# A minibinder against a clostridial monooxygenase

Our story began with an isoleucine, set in a strand of the target where both a strand and a helix of the binder reached it. That target was an antibiotic biosynthesis monooxygenase from Clostridia, and the binder was a small protein of 63 residues.

Target sequence: MLWSYLNIMWLRGKYKLCYTVIKVHERNDVKMTNFYVTYTLKDKAARDAFYGEVKTCGVIEKSLAEDGCIRYAYYYPADSENQILLWEQWESRQAQKNHTKQPHFKKLGEIKAKYPMETEILIEDVQV

Starting binder sequence: QNVGKFRLPLEARTPEDVADAGAYFFLENGLEDTAEEFERFVEERDLTKEEILEAALEMLAQR

Computed backbone of the complex, before any changes:
Amino acid sequence: MLWSYLNIMWLRGKYKLCYTVIKVHERNDVKMTNFYVTYTLKDKAARDAFYGEVKTCGVIEKSLAEDGCIRYAYYYPADSENQILLWEQWESRQAQKNHTKQPHFKKLGEIKAKYPMETEILIEDVQV
Amino acid sequence: QNVGKFRLPLEARTPEDVADAGAYFFLENGLEDTAEEFERFVEERDLTKEEILEAALEMLAQR
Repeated sequence: MLWSYLNIMWLRGKYKLCYTVIKVHERNDVKMTNFYVTYTLKDKAARDAFYGEVKTCGVIEKSLAEDGCIRYAYYYPADSENQILLWEQWESRQAQKNHTKQPHFKKLGEIKAKYPMETEILIEDVQV
Repeated sequence: QNVGKFRLPLEARTPEDVADAGAYFFLENGLEDTAEEFERFVEERDLTKEEILEAALEMLAQR
């Protein structure tokens, strides 16, 4: 190999390339994981009632307080009246797995059991 | 108990993502024993994401 990452760093004066090479050490240690959980409920009334219980049960505040939690928030889609999105961000997959063991995670499950719904789960690893 | 339906997008990600999504769904619905069985099943095998999704759906249907 006629070049190395060190050669790339000082051969290219624009610090964007230097940042890219310097950031190589973060490819394994600084991954952020997104969980996009979409709930589809029977109607708007059910969605609003479900979210009302979520807001009052403490799961949002307690999840945000967990080690490794970057984001834990609920969103209504602009073009749907019976869906709600939960966007979770964690510093690692392990942090999210620890989250599933918490009492407030079980509390959310108890609330969820009151409502017929479809659950769609999308997971995304992001290099930061 | 109202477990509901589990879905993944058509462009499901990696086998690990499908496995973690399935386990998340079981755990969120209070199916801790099912989640443990599912995780073990996947860990012990070299499965495609389609096979992992099928396993999750089969274990859910047994409930």

Every structure and binding change here was predicted by computer, not observed in an experiment.

The isoleucine was the target's I121. The binder's strand paired with the target backbone from M117 to I121, while its first helix faced a largely hydrophobic patch, including the target's F35, V37 and F105, bordered by positive charges. A script made each mutant from the best design so far, which I'll call the incumbent.

## 1. L27Q

With L27Q, predicted binding was reduced. On the binder's first helix, leucine had rested against the target's T100 and F105. Glutamine kept both neighbours and added a hydrogen bond to T100, but that apparently did not repay placing a polar amide beside an aromatic ring. Leucine stayed.

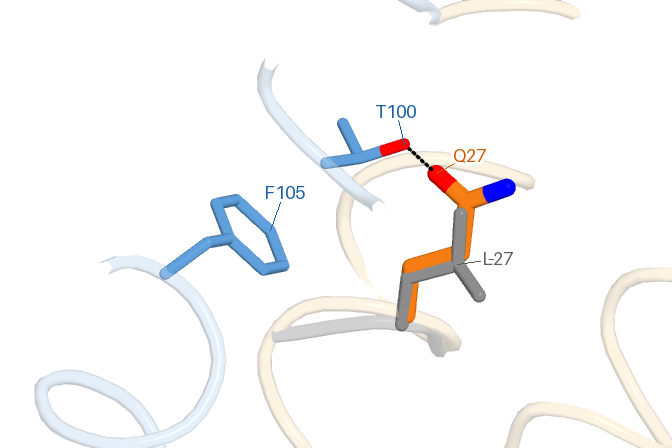
L27Q beside the target's T100 and F105, with the old side chain gray, the new one orange and target residues blue. Dashes in these pictures mark polar contacts in a single prediction; the discussion ignores those that don't recur across predictions.

## 2. R13Q

R13Q raised predicted affinity sharply, and this mutant became the incumbent. In the loop before the binder's first helix, arginine had simply leaned on the target's L122. Glutamine did so too, but also hydrogen-bonded to the backbone of target I123. Its shorter, neutral side chain probably suited the edge of that strand better.

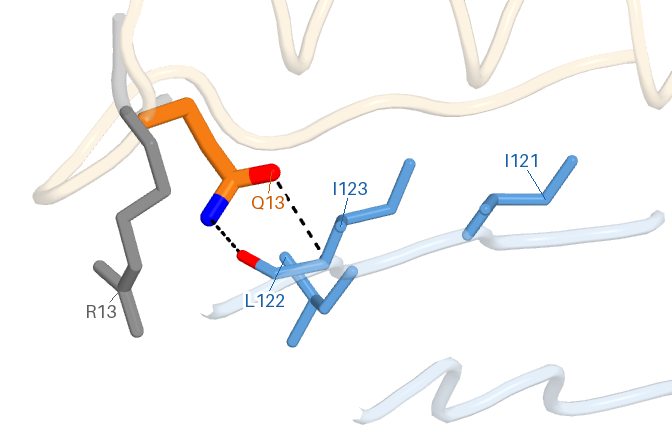
R13Q with the target's I121, L122 and I123.

## 3. F6Y and R7V

Together, F6Y and R7V in the binder's strand were expected to hurt, and neither was kept. Tyrosine preserved the contact with target I121. Valine still touched the target's E118 and E120, but its backbone bonded only to T119, letting go of I121. The shortened pairing was a plausible cause, though neither substitution was tested alone.

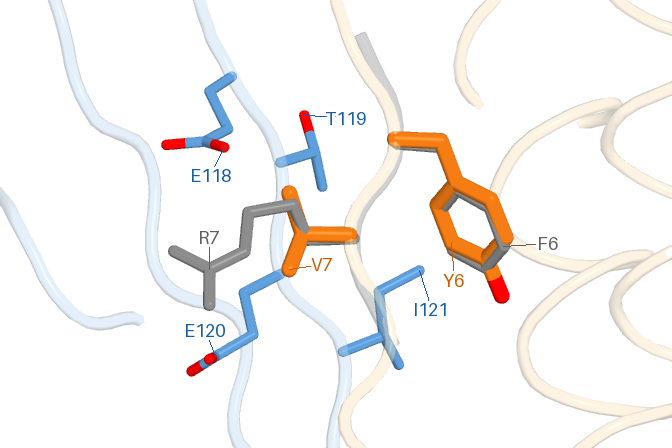
F6Y and R7V alongside target residues E118 through I121.

## 4. Q13E

Predicted binding was much weaker with Q13E, so glutamine remained. Glutamate lost both the contact with target L122 and the hydrogen bond to the I123 backbone. Notice how alike these side chains are in shape. Only the amide can donate a hydrogen bond, however, and losing that ability while gaining a negative charge may have made the difference.

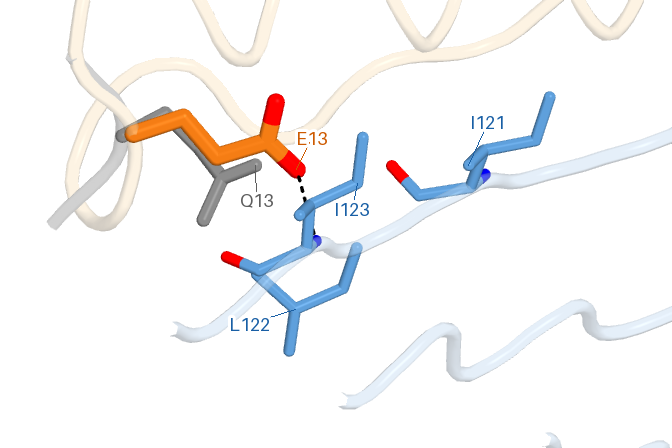
Q13E near the target's I121, L122 and I123.

## 5. Q1N

Q1N left predicted binding essentially unchanged and was not adopted. The binder's first residue had only grazed target A113, and asparagine found no lasting partner. A salt bridge between binder E32 and target K106 also disappeared, suggesting that neither interaction mattered much.

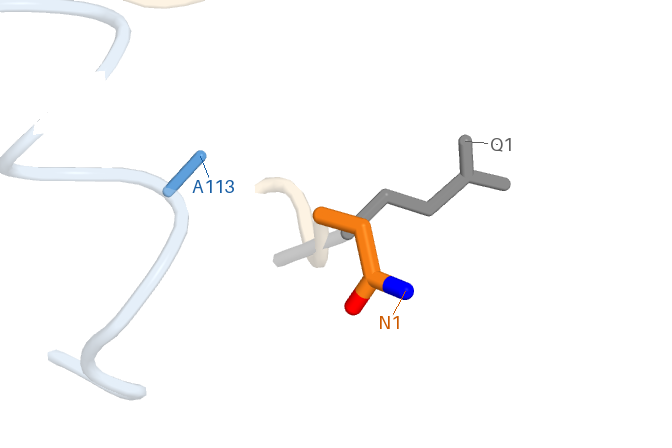
Q1N and the target's A113.

## 6. N2M and Y24S

The mutant combining N2M and Y24S was far less likely to bind, by the model, and was discarded. In the incumbent, loop residue N2 had hydrogen-bonded to the backbone of target A113 and touched Y115 and P116. From the first helix, Y24 had nestled among the target's F35, V37, Q96, F105 and I121, hydrogen-bonding to E88.

The mutant could not be placed reliably, so its contacts were unknown. Serine seemed too small to fill the tyrosine's pocket, but N2M may have shared the blame.

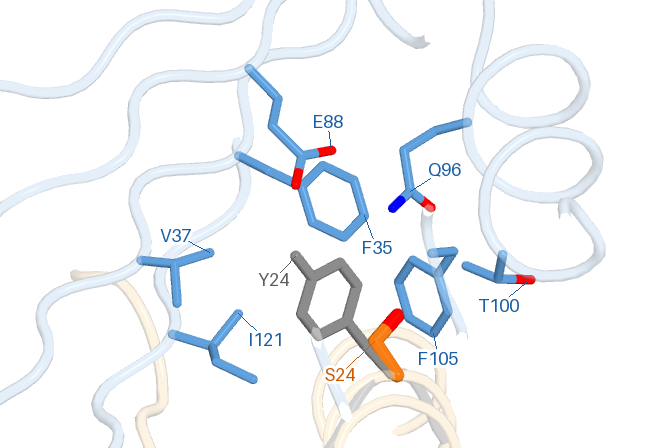
Y24S, with the mutant overlaid on the earlier design's pose, among target residues including F35, V37, E88, F105 and I121.

## 7. E28R

Predicted affinity fell steeply with E28R, and the incumbent stood. This glutamate on the first helix had hydrogen-bonded to the target's Y39, lain against F105 and formed a salt bridge with K112. Arginine held none of these, and the binder shifted, losing its backbone bond to target M117. A positive charge facing that lysine was the likely trouble.

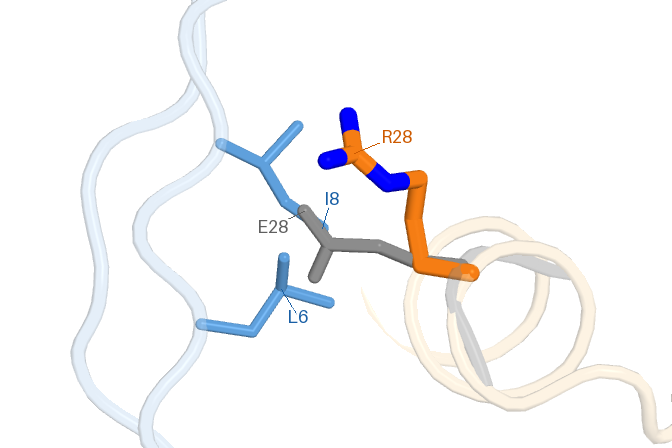
E28R, with the old binder overlaid on the new pose, near the target's L6 and I8.

## 8. L8A and L27A

With L8A and L27A, predicted binding improved, and both were carried forward. Alanine at loop position 8 brushed target I121, and alanine at 27 met target F105, just as the leucines had. Elsewhere, binder E16 gained contact with target R93, while binder Y24 lost touch with target Q96. These small changes did not explain the gain, and neither substitution could be credited alone.

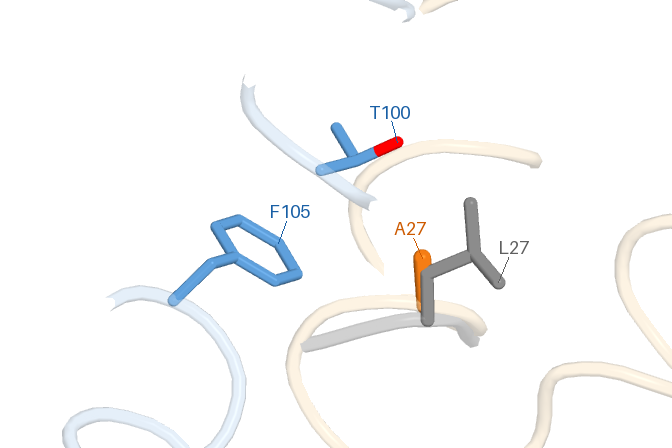
L27A beside the target's T100 and F105.

## 9. F6L

F6L greatly reduced predicted binding and was rejected. Phenylalanine had reached from the binder's strand to target I121, whereas leucine made no stable contact. The binder moved, its R7 leaving target E118 and its P9 leaving target L122. Being hydrophobic was apparently not enough here without the ring's reach or flat shape.

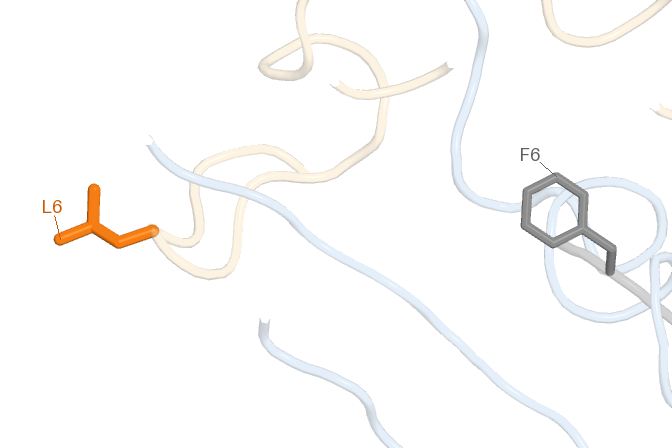
F6L, with the old binder overlaid on the new pose and no target residue close enough to draw.

## 10. T48S

T48S made no appreciable difference to predicted affinity, and threonine stayed. Neither residue engaged the target from this binder loop, so removing a methyl group presumably left the interface undisturbed.

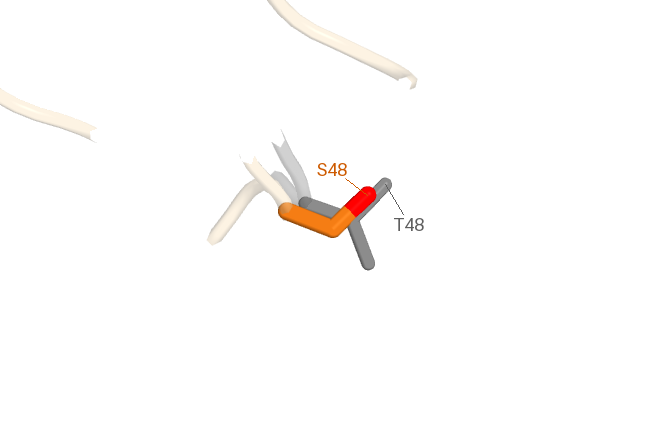
T48S, with no target residue near enough to show.

## 11. A21R

Predicted binding weakened with A21R, which was set aside. Alanine on the first helix had fitted against target I121. Arginine added a hydrogen bond to that residue's backbone and a contact with target I123. But consider the cost: binder R7 lost its backbone bond to I121, binder P9 left target L122, and binder E28 lost its salt bridge to target K112. The bulky newcomer probably disturbed the fit around it.

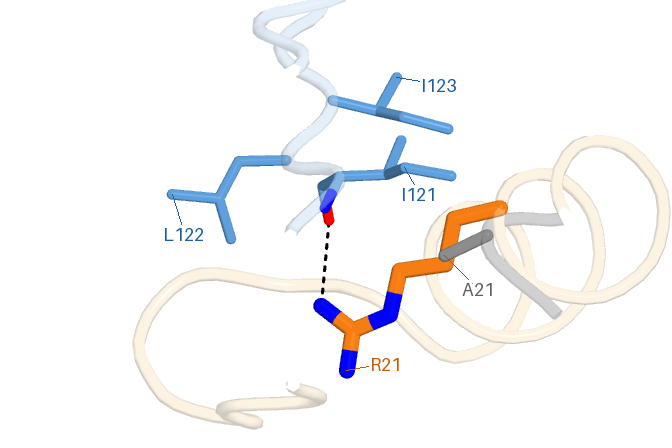
A21R against the target's I121, L122 and I123.

## 12. F6A

F6A was expected to hurt badly, so phenylalanine was retained. Alanine no longer reached target I121, binder K5 lost its backbone bond to target M117, and both K5 and R7 of the binder parted from target E118. As with leucine, the damage spread, suggesting that the ring helped seat the whole strand.

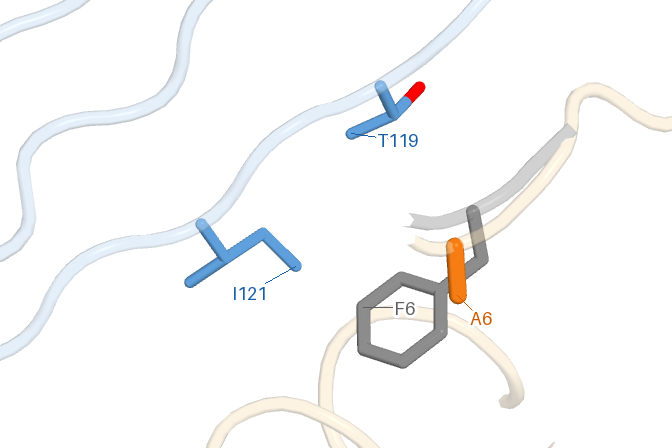
F6A with the target's T119 and I121.

## 13. A8D and F25M

Pairing A8D with F25M brought a large fall in predicted affinity, and both were dropped. Aspartate lost alanine's faint contact with target I121. On the first helix, methionine kept phenylalanine's contact with target T119 and also reached I121. However, the binder shifted, and its K5 came unpaired from the target's M117 and T119. Either a charge near the isoleucine or the loss of an aromatic ring could have been responsible.

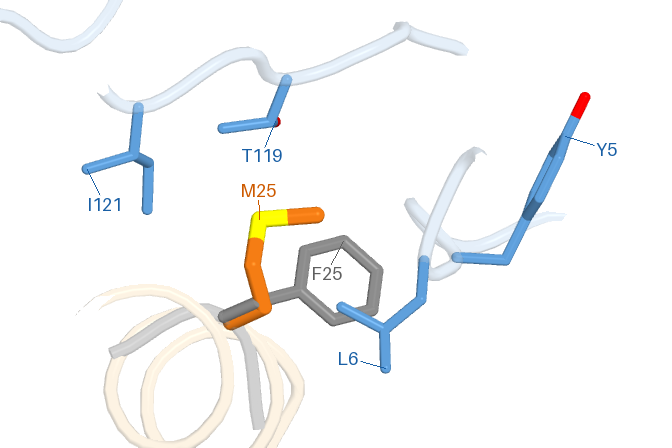
F25M, with the old binder overlaid on the new pose, near the target's Y5, L6, T119 and I121.

## 14. R7E

R7E made the design less likely to bind, by the model, and was not kept. Arginine had lain against the target's E118 and E120, forming a salt bridge with the latter. Glutamate preserved the backbone pairing with target T119 and I121, but brought its negative charge close to both acids, which probably repelled it.

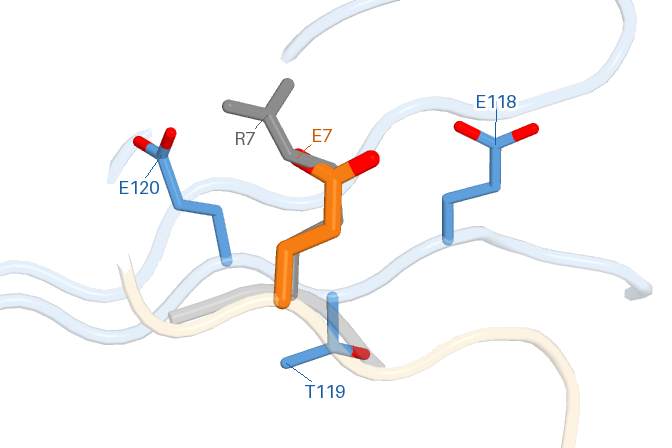
R7E facing the target's E118, T119 and E120.

## 15. R7N

Predicted binding held about level with R7N, leaving the incumbent in place. Asparagine kept the backbone pairing and replaced the salt bridge to target E120 with a hydrogen bond, though some contacts lapsed, including binder P9's with target L122. So position 7 seemed able to do without a positive charge, provided the pairing survived and nothing repelled the target's acids.

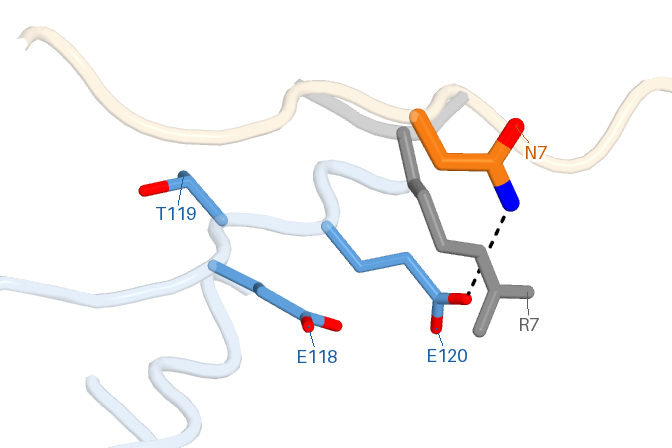
R7N facing the target's E118, T119 and E120.

## 16. A12G

A12G gave stronger predicted binding, and this mutant took over as incumbent. Neither residue had a persistent partner on the target, so the contacts offered no explanation. Glycine allows backbone angles that alanine disfavors and might have eased the loop next to binder Q13, but that was conjecture.

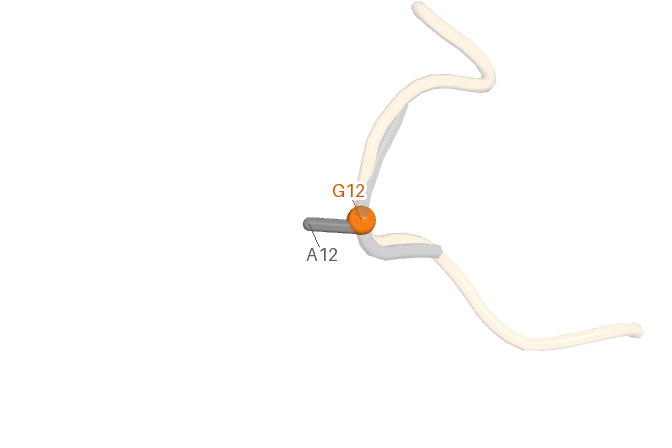
A12G, with no target residue close enough to appear.

## 17. P9N

Predicted affinity fell with P9N, and proline stayed. Just beyond the binder's strand, it had rested against the target's E120 and L122. Asparagine kept both contacts and hydrogen-bonded to E120. Yet binder F6 left target I121, and binder R7 lost its salt bridge to E120 and its backbone bond to I121. Proline's rigidity may have held those neighbours in position.

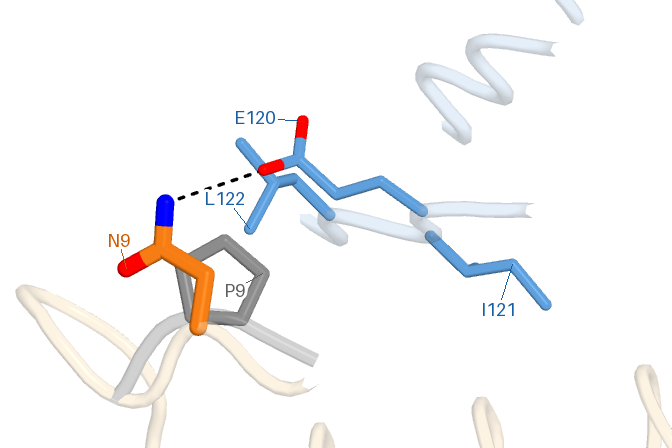
P9N beside the target's E120, I121 and L122.

## What the target asked of a binder

The best design overall was mutant 16, carrying L8A, A12G, R13Q and L27A. Its predicted binding was far stronger than the starting design's, and its interface was modelled with confidence.

Final binder sequence: QNVGKFRAPLEGQTPEDVADAGAYFFAENGLEDTAEEFERFVEERDLTKEEILEAALEMLAQR

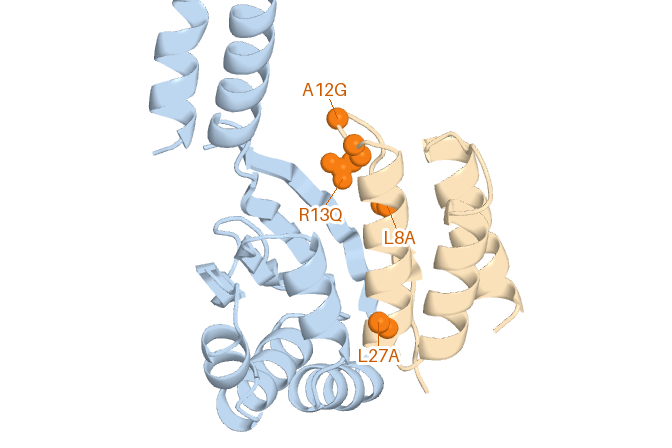
The whole final complex, with the target pale blue, the binder pale orange and side chains that differ from the start as orange spheres.

So what should you take home? The predictions favored a binder strand whose backbone, at positions 5 and 7, stayed paired with the target's M117, T119 and I121. That pairing was best supported by phenylalanine at 6 and proline at 9. Position 7 accepted arginine or asparagine opposite the target's acids. In the following loop, glutamine at 13, bonding to the backbone of target I123, gave the largest predicted gain, and glycine at 12 helped too.

On the binder's first helix, the predictions favored a small residue at 21 against target I121, and glutamate at 28 to meet the target's Y39 and K112. Tyrosine at 24 filled the hydrophobic pocket and bonded to target E88, although its contribution was never isolated. Likewise, the alanines at 8 and 27 were favored as a pair but never tested separately.

The choices to avoid, by the model, were smaller nonaromatic residues at binder position 6, acids at 7 or 13, arginine at 21 or 28, and glutamine at 27. And remember that new hydrogen bonds at 9, 21 and 27 all came with weaker predicted binding. The predictions favored an added bond only where it seemed to suit its surroundings and preserve the existing fit.